Ranking minibinder variants against cytochrome c-554

The binder covers a mostly helical face of cytochrome c-554 from Cereibacter, where glycines and alanines lie among larger nonpolar side chains, bordered by charged ones.

Target sequence: MRPIPALALTFSLVAMPALAQDARQIERMIEGRHGLMTLMAHELGKLGGMAKEETPYDAEVAGKAASNLSALASVISPELFPKGSAVGEAEDSEALPAIWEKPDDFAQKISGMEEAAAKMQAAAGTDLASLQGAMRDLGAACGSCHETYRQKD

The starting minibinder, 84 residues long: SFYDAIEEVVEAKDFTDEAIEELKKEMRKLDVSNEEMKEVEDYLDEKIKNAEDPEEKKEIKRVLINLFVAYARHLFEEWAGEDQ

Backbone model:
């Protein structure tokens, strides 16, 4: 004798799409930051081949690779590390919770990587010795961030 | 340790491509820390400074740059998820 309330059906429809969209966006950011690092490794490979004298030094090629590396480093930002994207929270993530516990230090490490990439950009097109020196500084800047903010095996 | 492996190569003057590749593999396998890489850098810089033979000095420099290129690439590849 009583009407069946329709209100119970409306709650189920609203919640499901929002949760799926949040998970998908986290997955996209994880994929994006992995792709960014892959592209950076690609440009580093060109610079590295010259630094090791396995390919001939070419100031124009080195300058272009370093310019690309600097542009890629400038895209690194906290947006690539949304809350919920840490190791254990999302698939295929090695990002440590320290990123969100020490956001100012994380931002400072990102700045250090951008500075090292800019130094490489200034050095790579000058001569081989300058490229080699900047390579050592780039390694140190990358290691500084990696040790605090990426899970080790 | 990785430092001991570096020291062994330099002391034996075993500057072959094969020895250098084995050092790179060991660096990646051990996931060598930034601190240990700095210690290796300081050791190699000292050896370069003190080497009297220009050819030995050149070879130690080659070891140094090969390691740091590999180290930087390894770190980016770990973030990319490609280093299995």
């Amino acid at each position: 004798m009583r009407p069946i309330p329709a209100l119970a059906l409306t709650f189920s429809l609203v919640a499901m799409p929002a949760l799926a969209q949040d998970a998908r966006q986290i997955e996209r950011m994880i994929e994006g930051r992995h792709g960014l690092m892959t592209l950076m490794a690609h440009e580093l490979g060109k610079l590295g081949g010259m630094a090791k004298e396995e390919t001939p030094y070419d100031a124009e090629v080195a300058g272009k690779a370093a310019s690309n590396l600097s542009a890629l480093a400038s895209v690194i930002s906290p947006e690539l590390f949304p809350k919920g994207s840490a190791v254990g929270e999302a698939e295929d993530s090695e990002a440590l919770p320290a990123i969100w516990e020490k956001p100012d230090d994380f931002a400072q490490k990102i700045s250090g990587m951008e500075e090292a990439a800019a130094k490489m950009q200034a050095a790579a097109g000058t001569d081989l010795a300058s490229l080699q020196g900047a390579m050592r500084d780039l390694g140190a800047a990358c290691g500084s961030c990696h040790e605090t903010y990426r899970q080790k095996d | 340790s990785f430092y001991d492996a570096i020291e062994e190569v330099v002391e034996a003057k075993d500057f072959t491509d094969e020895a250098i590749e084995e050092l790179k593999k060991e660096m990646r396998k051990l996931d060598v820390s930034n601190e240990e890489m700095k210690e290796v850098e300081d050791y190699l810089d000292e050896k370069i400074k003190n080497a009297e033979d220009p050819e030995e000095k050149k070879e130690i420099k080659r070891v140094l740059i090969n390691l740091f290129v590999a180290y930087a690439r390894h770190l980016f590849e770990e973030w990319a998820g490609e280093d299995q």

Every effect on binding described here, like every structure, is computed rather than measured. Each step edits the binder and is compared with the reference, meaning the best design so far.

1. What comes of tryptophan in place of Asp45 and threonine in place of Tyr71? Asp45, on helix 3, forms a salt bridge with target Arg136, while Tyr71, on helix 4, rests on target Gly139. Prediction: Computed binding is about the same, and the start remains the reference. Thr71 still meets Gly139, but Trp45 finds no steady partner. Neither this salt bridge nor the tyrosine ring appears essential.

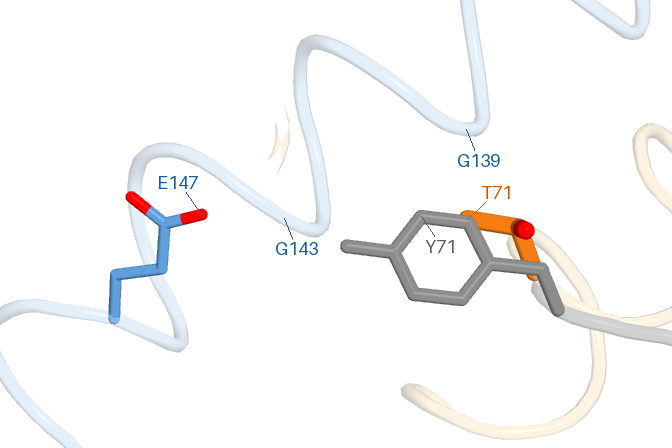
Threonine in place of Tyr71 near target Gly139, with the old side chain gray, the new one orange and target residues blue. In every panel, a dashed line is a polar contact in that particular model; the description keeps to bonds found in a majority of the models.

2. How does the binder fare with leucine in place of both Asn34 and Phe76? Asn34, on helix 3, touches target Gly143 and Glu147. Phe76, on helix 4, contacts target Met37, Met40, Ala41, Leu44, Met113 and Cys142. Prediction: The variant far outperforms the start in silico and becomes the reference. Leu34 lies against target Ala140, Gly143 and Ser144, keeping a backbone hydrogen bond to Glu147. Leu76 gives up Met37 and Met113, while binder Ala72 reaches Leu44. Leucine may let helix 4 settle better than the bulky ring does, though either edit could be responsible.

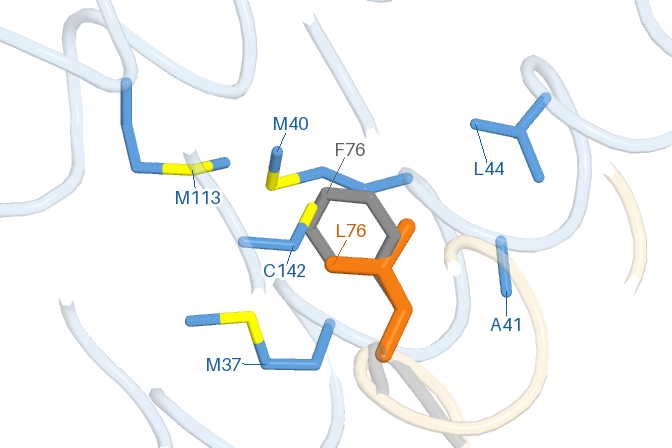
Leucine in place of Phe76, among target Met40, Ala41, Leu44 and Cys142.

3. What about tryptophan in place of Asp45 with histidine in place of Val69? Asp45 pairs with target Arg136, and Val69, on helix 4, sits against target Gly48, Lys52 and Met135. Prediction: Computed binding goes down sharply, and both edits are dropped. No reliable bound arrangement emerges. Since Trp45 is tolerated in step 1, suspicion falls on histidine, which may be too large and polar for valine's place.

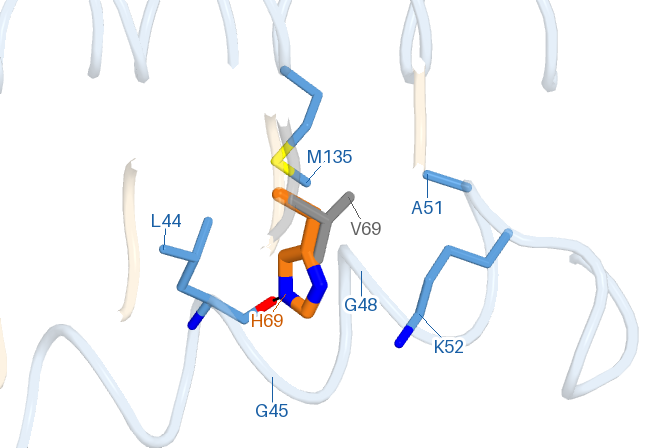
Histidine in place of Val69, near target Gly48, Lys52 and Met135.

4. What follows from asparagine in place of Leu34 and leucine in place of Glu77? Leu34 covers target Ala140, Gly143 and Ser144, while Glu77, on helix 4, only grazes target Ala41. Prediction: This design is predicted to bind more tightly and takes over as the reference. Asn34 hydrogen bonds to the backbone of Ala140, and Leu77 settles onto Ala41, whose methyl group should suit a nonpolar neighbour. Either contact could contribute.

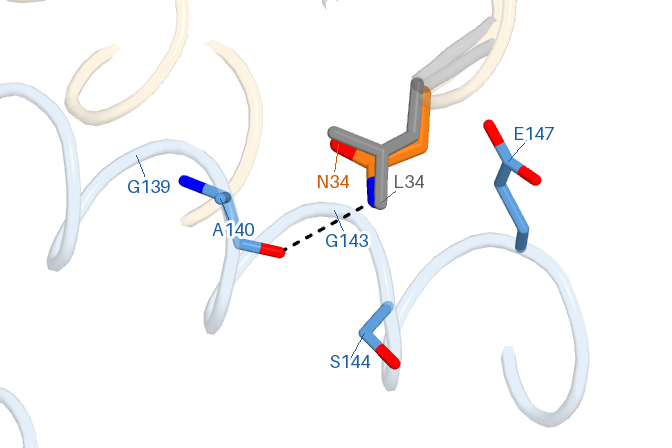
Asparagine in place of Leu34, beside target Ala140, Gly143 and Glu147.

5. What happens with alanine in place of Ser33 and leucine in place of Asn34? Ser33, in a loop, brushes target Glu147. Asn34 hydrogen bonds to target Ala140 and, through its own backbone, to Glu147. Prediction: The pair underperforms badly in silico and is discarded. Ala33 only skims target Glu147 and Lys152, and Leu34 makes neither hydrogen bond. Leucine keeps the backbone bond in step 2, with serine next door, so this combination may shift the start of helix 3.

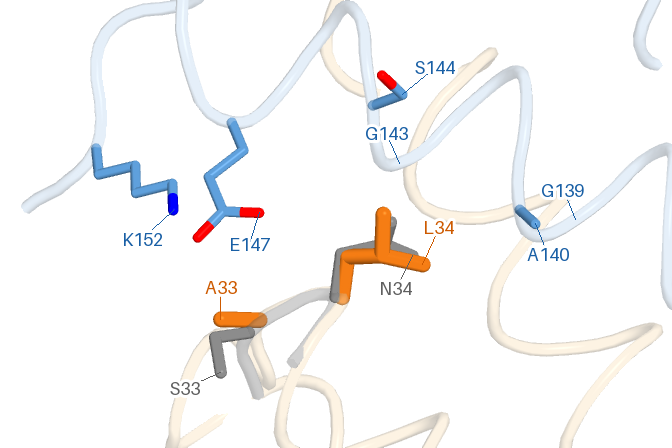
Alanine in place of Ser33 and leucine in place of Asn34, near target Ala140 and Glu147.

6. How do alanine in place of Leu76 and lysine in place of Glu78 compare? Leu76 contacts target Met40, Ala41, Leu44 and Cys142. Glu78, also on helix 4, hydrogen bonds to target His146 and forms a salt bridge with target Arg150. Prediction: Much weaker binding is predicted, so the reference stands. Ala76 reaches only Ala41, and Lys78 puts a positive charge beside Arg150. Lost nonpolar contact and charge repulsion are both plausible causes.

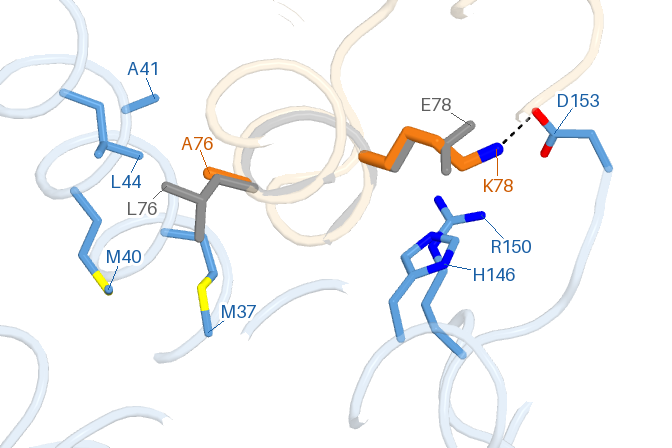
Alanine in place of Leu76 and lysine in place of Glu78, with target Ala41, Leu44 and Arg150.

7. What is the effect of isoleucine in place of Asp31 and proline in place of Ile65? Asp31, in a loop, lightly touches target Lys152 and Asp153, while Ile65, on helix 4, meets target Ala51, Gln132 and Met135. Prediction: Computed binding falls steeply, and neither edit is kept. Ile31 rests on Lys152, Pro65 retains only Gln132, and binder Asp45 loses its salt bridge to target Arg136. Proline lacks the backbone hydrogen that helices use for bonding, so it may distort helix 4.

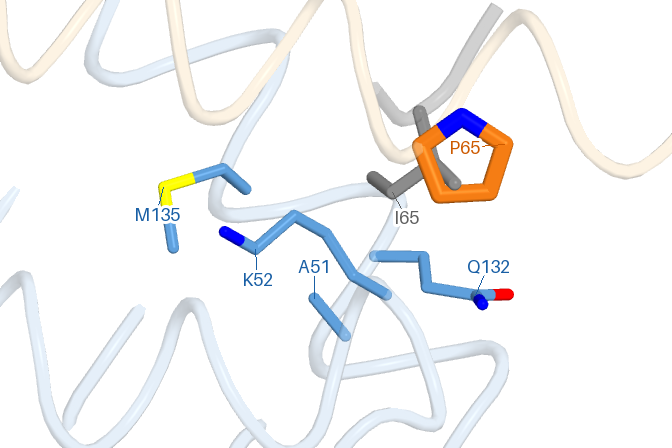
Proline in place of Ile65, near target Ala51, Gln132 and Met135.

8. Where do arginine in place of Asn66 and aspartate in place of Glu78 lead? On helix 4, Asn66 leans on target Lys52, and Glu78 engages target His146 and Arg150. Prediction: The variant underperforms in silico and is set aside. Yet Arg66 adds a salt bridge with target Glu54, and Asp78 preserves glutamate's interactions. The contacts do not explain the loss.

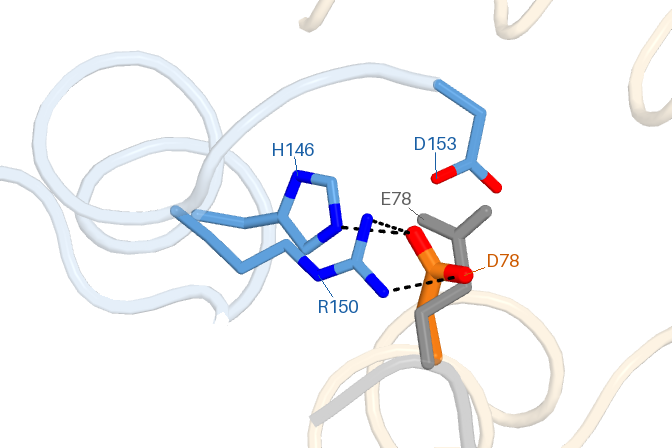
Aspartate in place of Glu78, beside target His146, Arg150 and Asp153.

9. What do glutamine in place of Phe68 and leucine in place of Arg73 do? Both sit on helix 4, where Phe68 lies against target Arg136 and Arg73 hardly reaches target Leu44. Prediction: Computed binding goes up, making this the reference. Gln68 stays against Arg136, Leu73 contacts target Ala41 and Leu44, and binder Glu82 gains a hydrogen bond to target Thr38. A polar residue beside arginine and a nonpolar one beside leucine may be better matches, but their contributions are not separated.

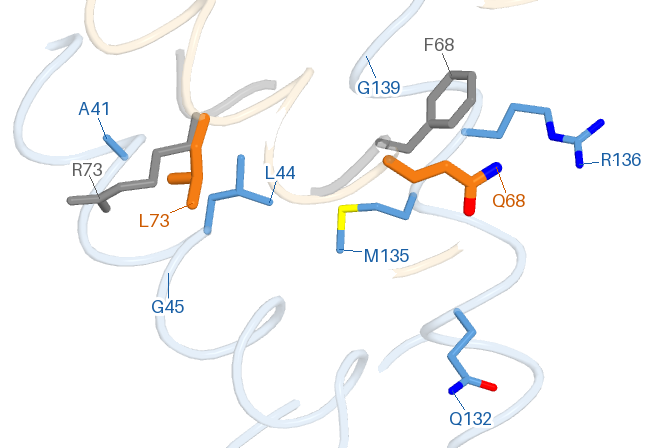
Glutamine in place of Phe68 and leucine in place of Arg73, with target Ala41, Leu44 and Arg136.

10. What results from valine in place of Ile65 and isoleucine in place of Ala72? Ile65 touches target Ala51, Gln132 and Met135. Ala72, further along helix 4, has only glancing contact with target Leu44, Gly139 and Cys142. Prediction: The variant roughly ties in silico, leaving the reference in place. Val65 trades Met135 for target Lys52, and Ile72 meets target Leu44, Leu138 and Gly139. Binder Asn34 and Gln68 lose contacts, however, so gains and losses may cancel.

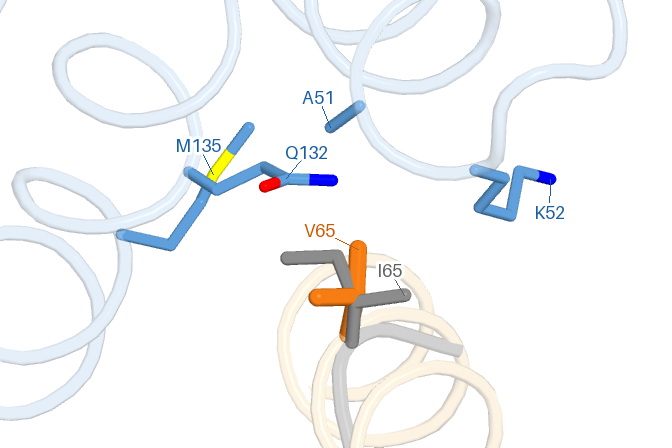
Valine in place of Ile65, near target Ala51, Lys52, Gln132 and Met135.

11. How about arginine in place of Ser33 and isoleucine in place of Asn34? Ser33 just reaches target Glu147, while Asn34 hydrogen bonds to that residue and to target Ala140. Prediction: Computed binding holds about level, and the edits are not adopted. Arg33 forms a salt bridge with Glu147. Ile34 loses the hydrogen bond to Ala140 but keeps the backbone one to Glu147. The new charge pair may compensate, or the lost bond may matter little.

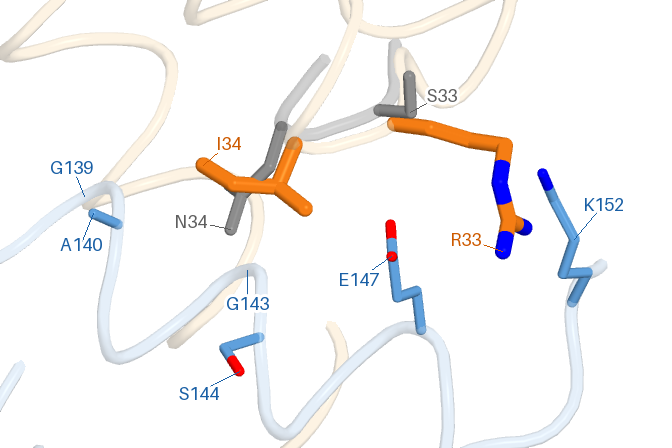
Arginine in place of Ser33 and isoleucine in place of Asn34, near target Ala140 and Glu147.

12. What if the binder carries tyrosine in place of Glu41 and arginine in place of Leu73? Glu41, on helix 3, makes a salt bridge with target Arg136, and Leu73 covers target Ala41 and Leu44. Prediction: Similar binding is expected, so the reference stays. Tyr41 lies against Arg136 without the charge pairing, and Arg73 merely grazes Leu44. Both the salt bridge and the leucine's contacts seem dispensable, unless tyrosine offsets their loss.

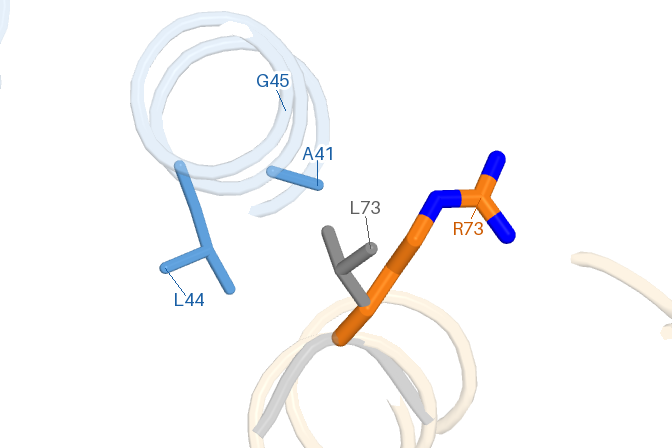
Arginine in place of Leu73, beside target Ala41, Leu44 and Gly45.

13. How does arginine in place of Leu73 fare alongside serine in place of Glu78? Leu73 touches target Ala41 and Leu44, while Glu78 contacts target His146 and pairs with target Arg150. Prediction: There is little change in computed binding, and the reference carries on. Arg73 makes only faint contact. Ser78 hydrogen bonds to His146 and keeps the backbone bond to Arg150, suggesting that position 78 can do without a negative charge.

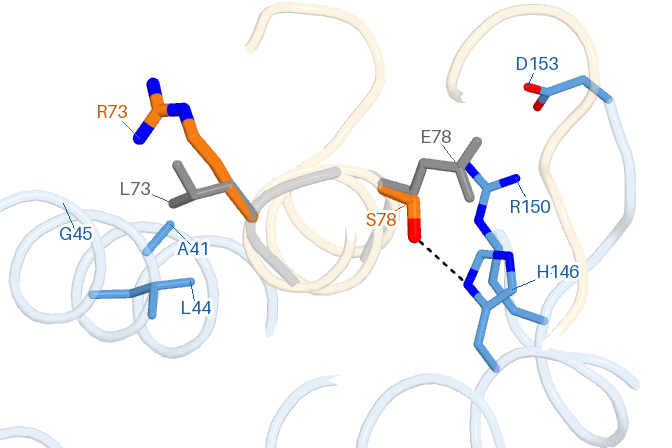
Arginine in place of Leu73 and serine in place of Glu78, with target Leu44, His146 and Arg150.

14. What comes of serine in place of Asn34 and arginine in place of Val69? Asn34 sits on target Ala140, Gly143 and Glu147, and Val69 on target Gly48, Lys52 and Met135. Prediction: The variant is predicted to bind far more weakly and is dropped. Its placement on the target is too uncertain to read contacts from. Arginine may crowd Gly48 and repel Lys52, echoing the larger residue in step 3, though serine could share the blame.

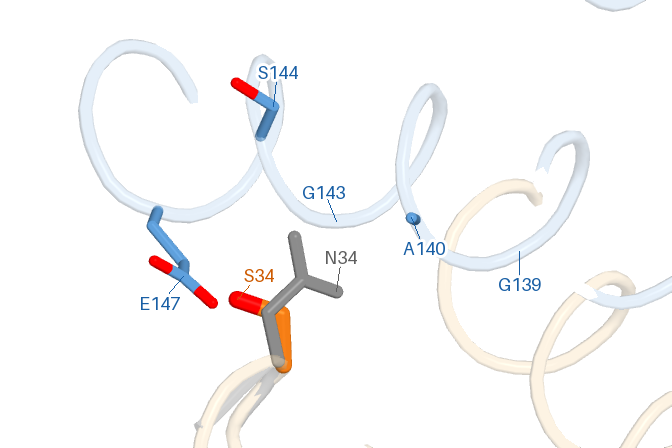
Serine in place of Asn34, laid onto the reference's pose near target Ala140, Gly143 and Glu147.

15. What happens with valine in place of Glu41 and lysine in place of Ile65? Glu41 pairs with target Arg136, and Ile65 rests against target Ala51, Gln132 and Met135. Prediction: In silico, this design underperforms by a wide margin and is not kept. The complex cannot be modelled with confidence. Lysine may bring charge into a largely nonpolar spot, while valine gives up the salt bridge and may weaken helix 3.

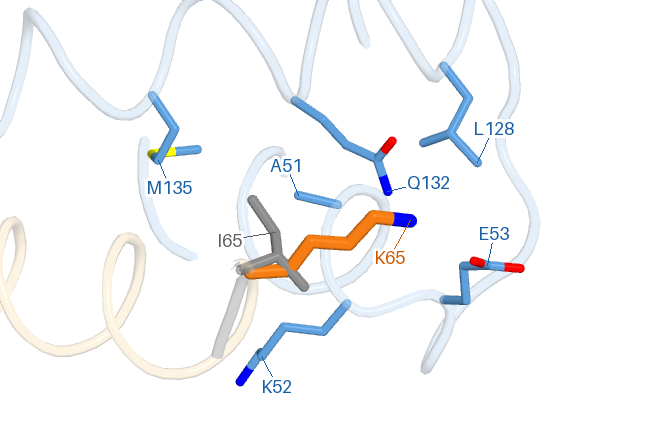
Lysine in place of Ile65, laid onto the reference's pose near target Ala51, Lys52 and Met135.

16. How do leucine in place of Asn34 and glutamine in place of Glu78 compare? Asn34 hydrogen bonds to target Ala140 and Glu147, and Glu78 contacts target His146 and Arg150. Prediction: Computed binding is essentially unchanged, and so the reference holds. Leu34 keeps the backbone bond to Glu147, while Gln78 hydrogen bonds to His146 and retains the backbone bond to Arg150. This suggests that Leu34 alone does not account for the drop in step 5.

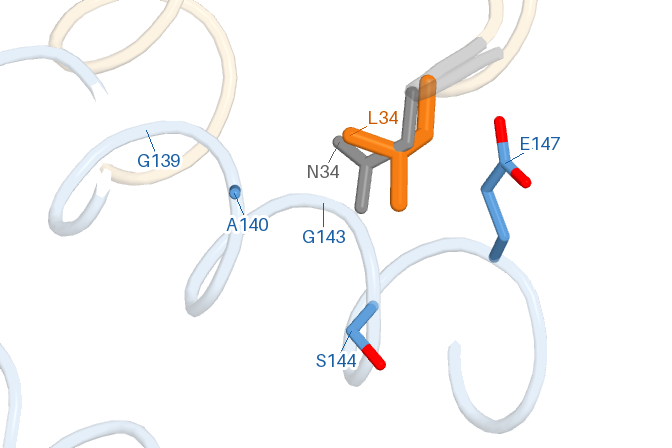
Leucine in place of Asn34, beside target Ala140, Ser144 and Glu147.

The best design overall comes from step 9 and far outperforms the start in silico, with a confidently modelled interface. It carries glutamine in place of Phe68 and leucine in place of each of Arg73, Phe76 and Glu77.

Final sequence: SFYDAIEEVVEAKDFTDEAIEELKKEMRKLDVSNEEMKEVEDYLDEKIKNAEDPEEKKEIKRVLINLQVAYALHLLLEWAGEDQ

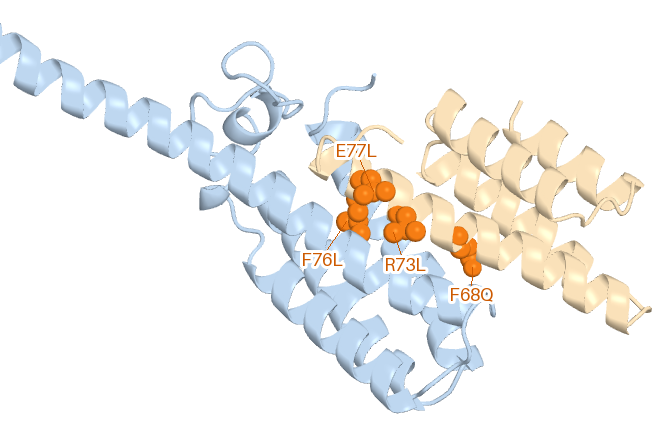
The final complex, with the target pale blue, the binder pale orange and side chains that differ from the start as orange spheres.

The predictions favor a binder whose helix 4 lays nonpolar side chains along the target's helices. Binder positions 65 and 69 suit compact, branched residues: isoleucine or valine at 65, and valine at 69. Leucines at 76 and 77 cover the patch around target Ala41, although each arrives with a second edit, and leucine at 73 appears optional. Binder Leu75, Trp79 and Ala80 also carry the modelled interface but are untested.

Around this core, the predictions allow more variety. Binder position 34 accepts asparagine, leucine or isoleucine where its backbone bond to target Glu147 survives. Position 78 accepts glutamate, glutamine or serine, glutamine suits 68, and neither salt bridge to target Arg136 seems individually required. The changes to avoid, all inferred from paired edits, are proline or lysine at 65, large polar residues at 69, alanine at 76 with lysine at 78, alanine at 33 with leucine at 34, and arginine at 66 with aspartate at 78.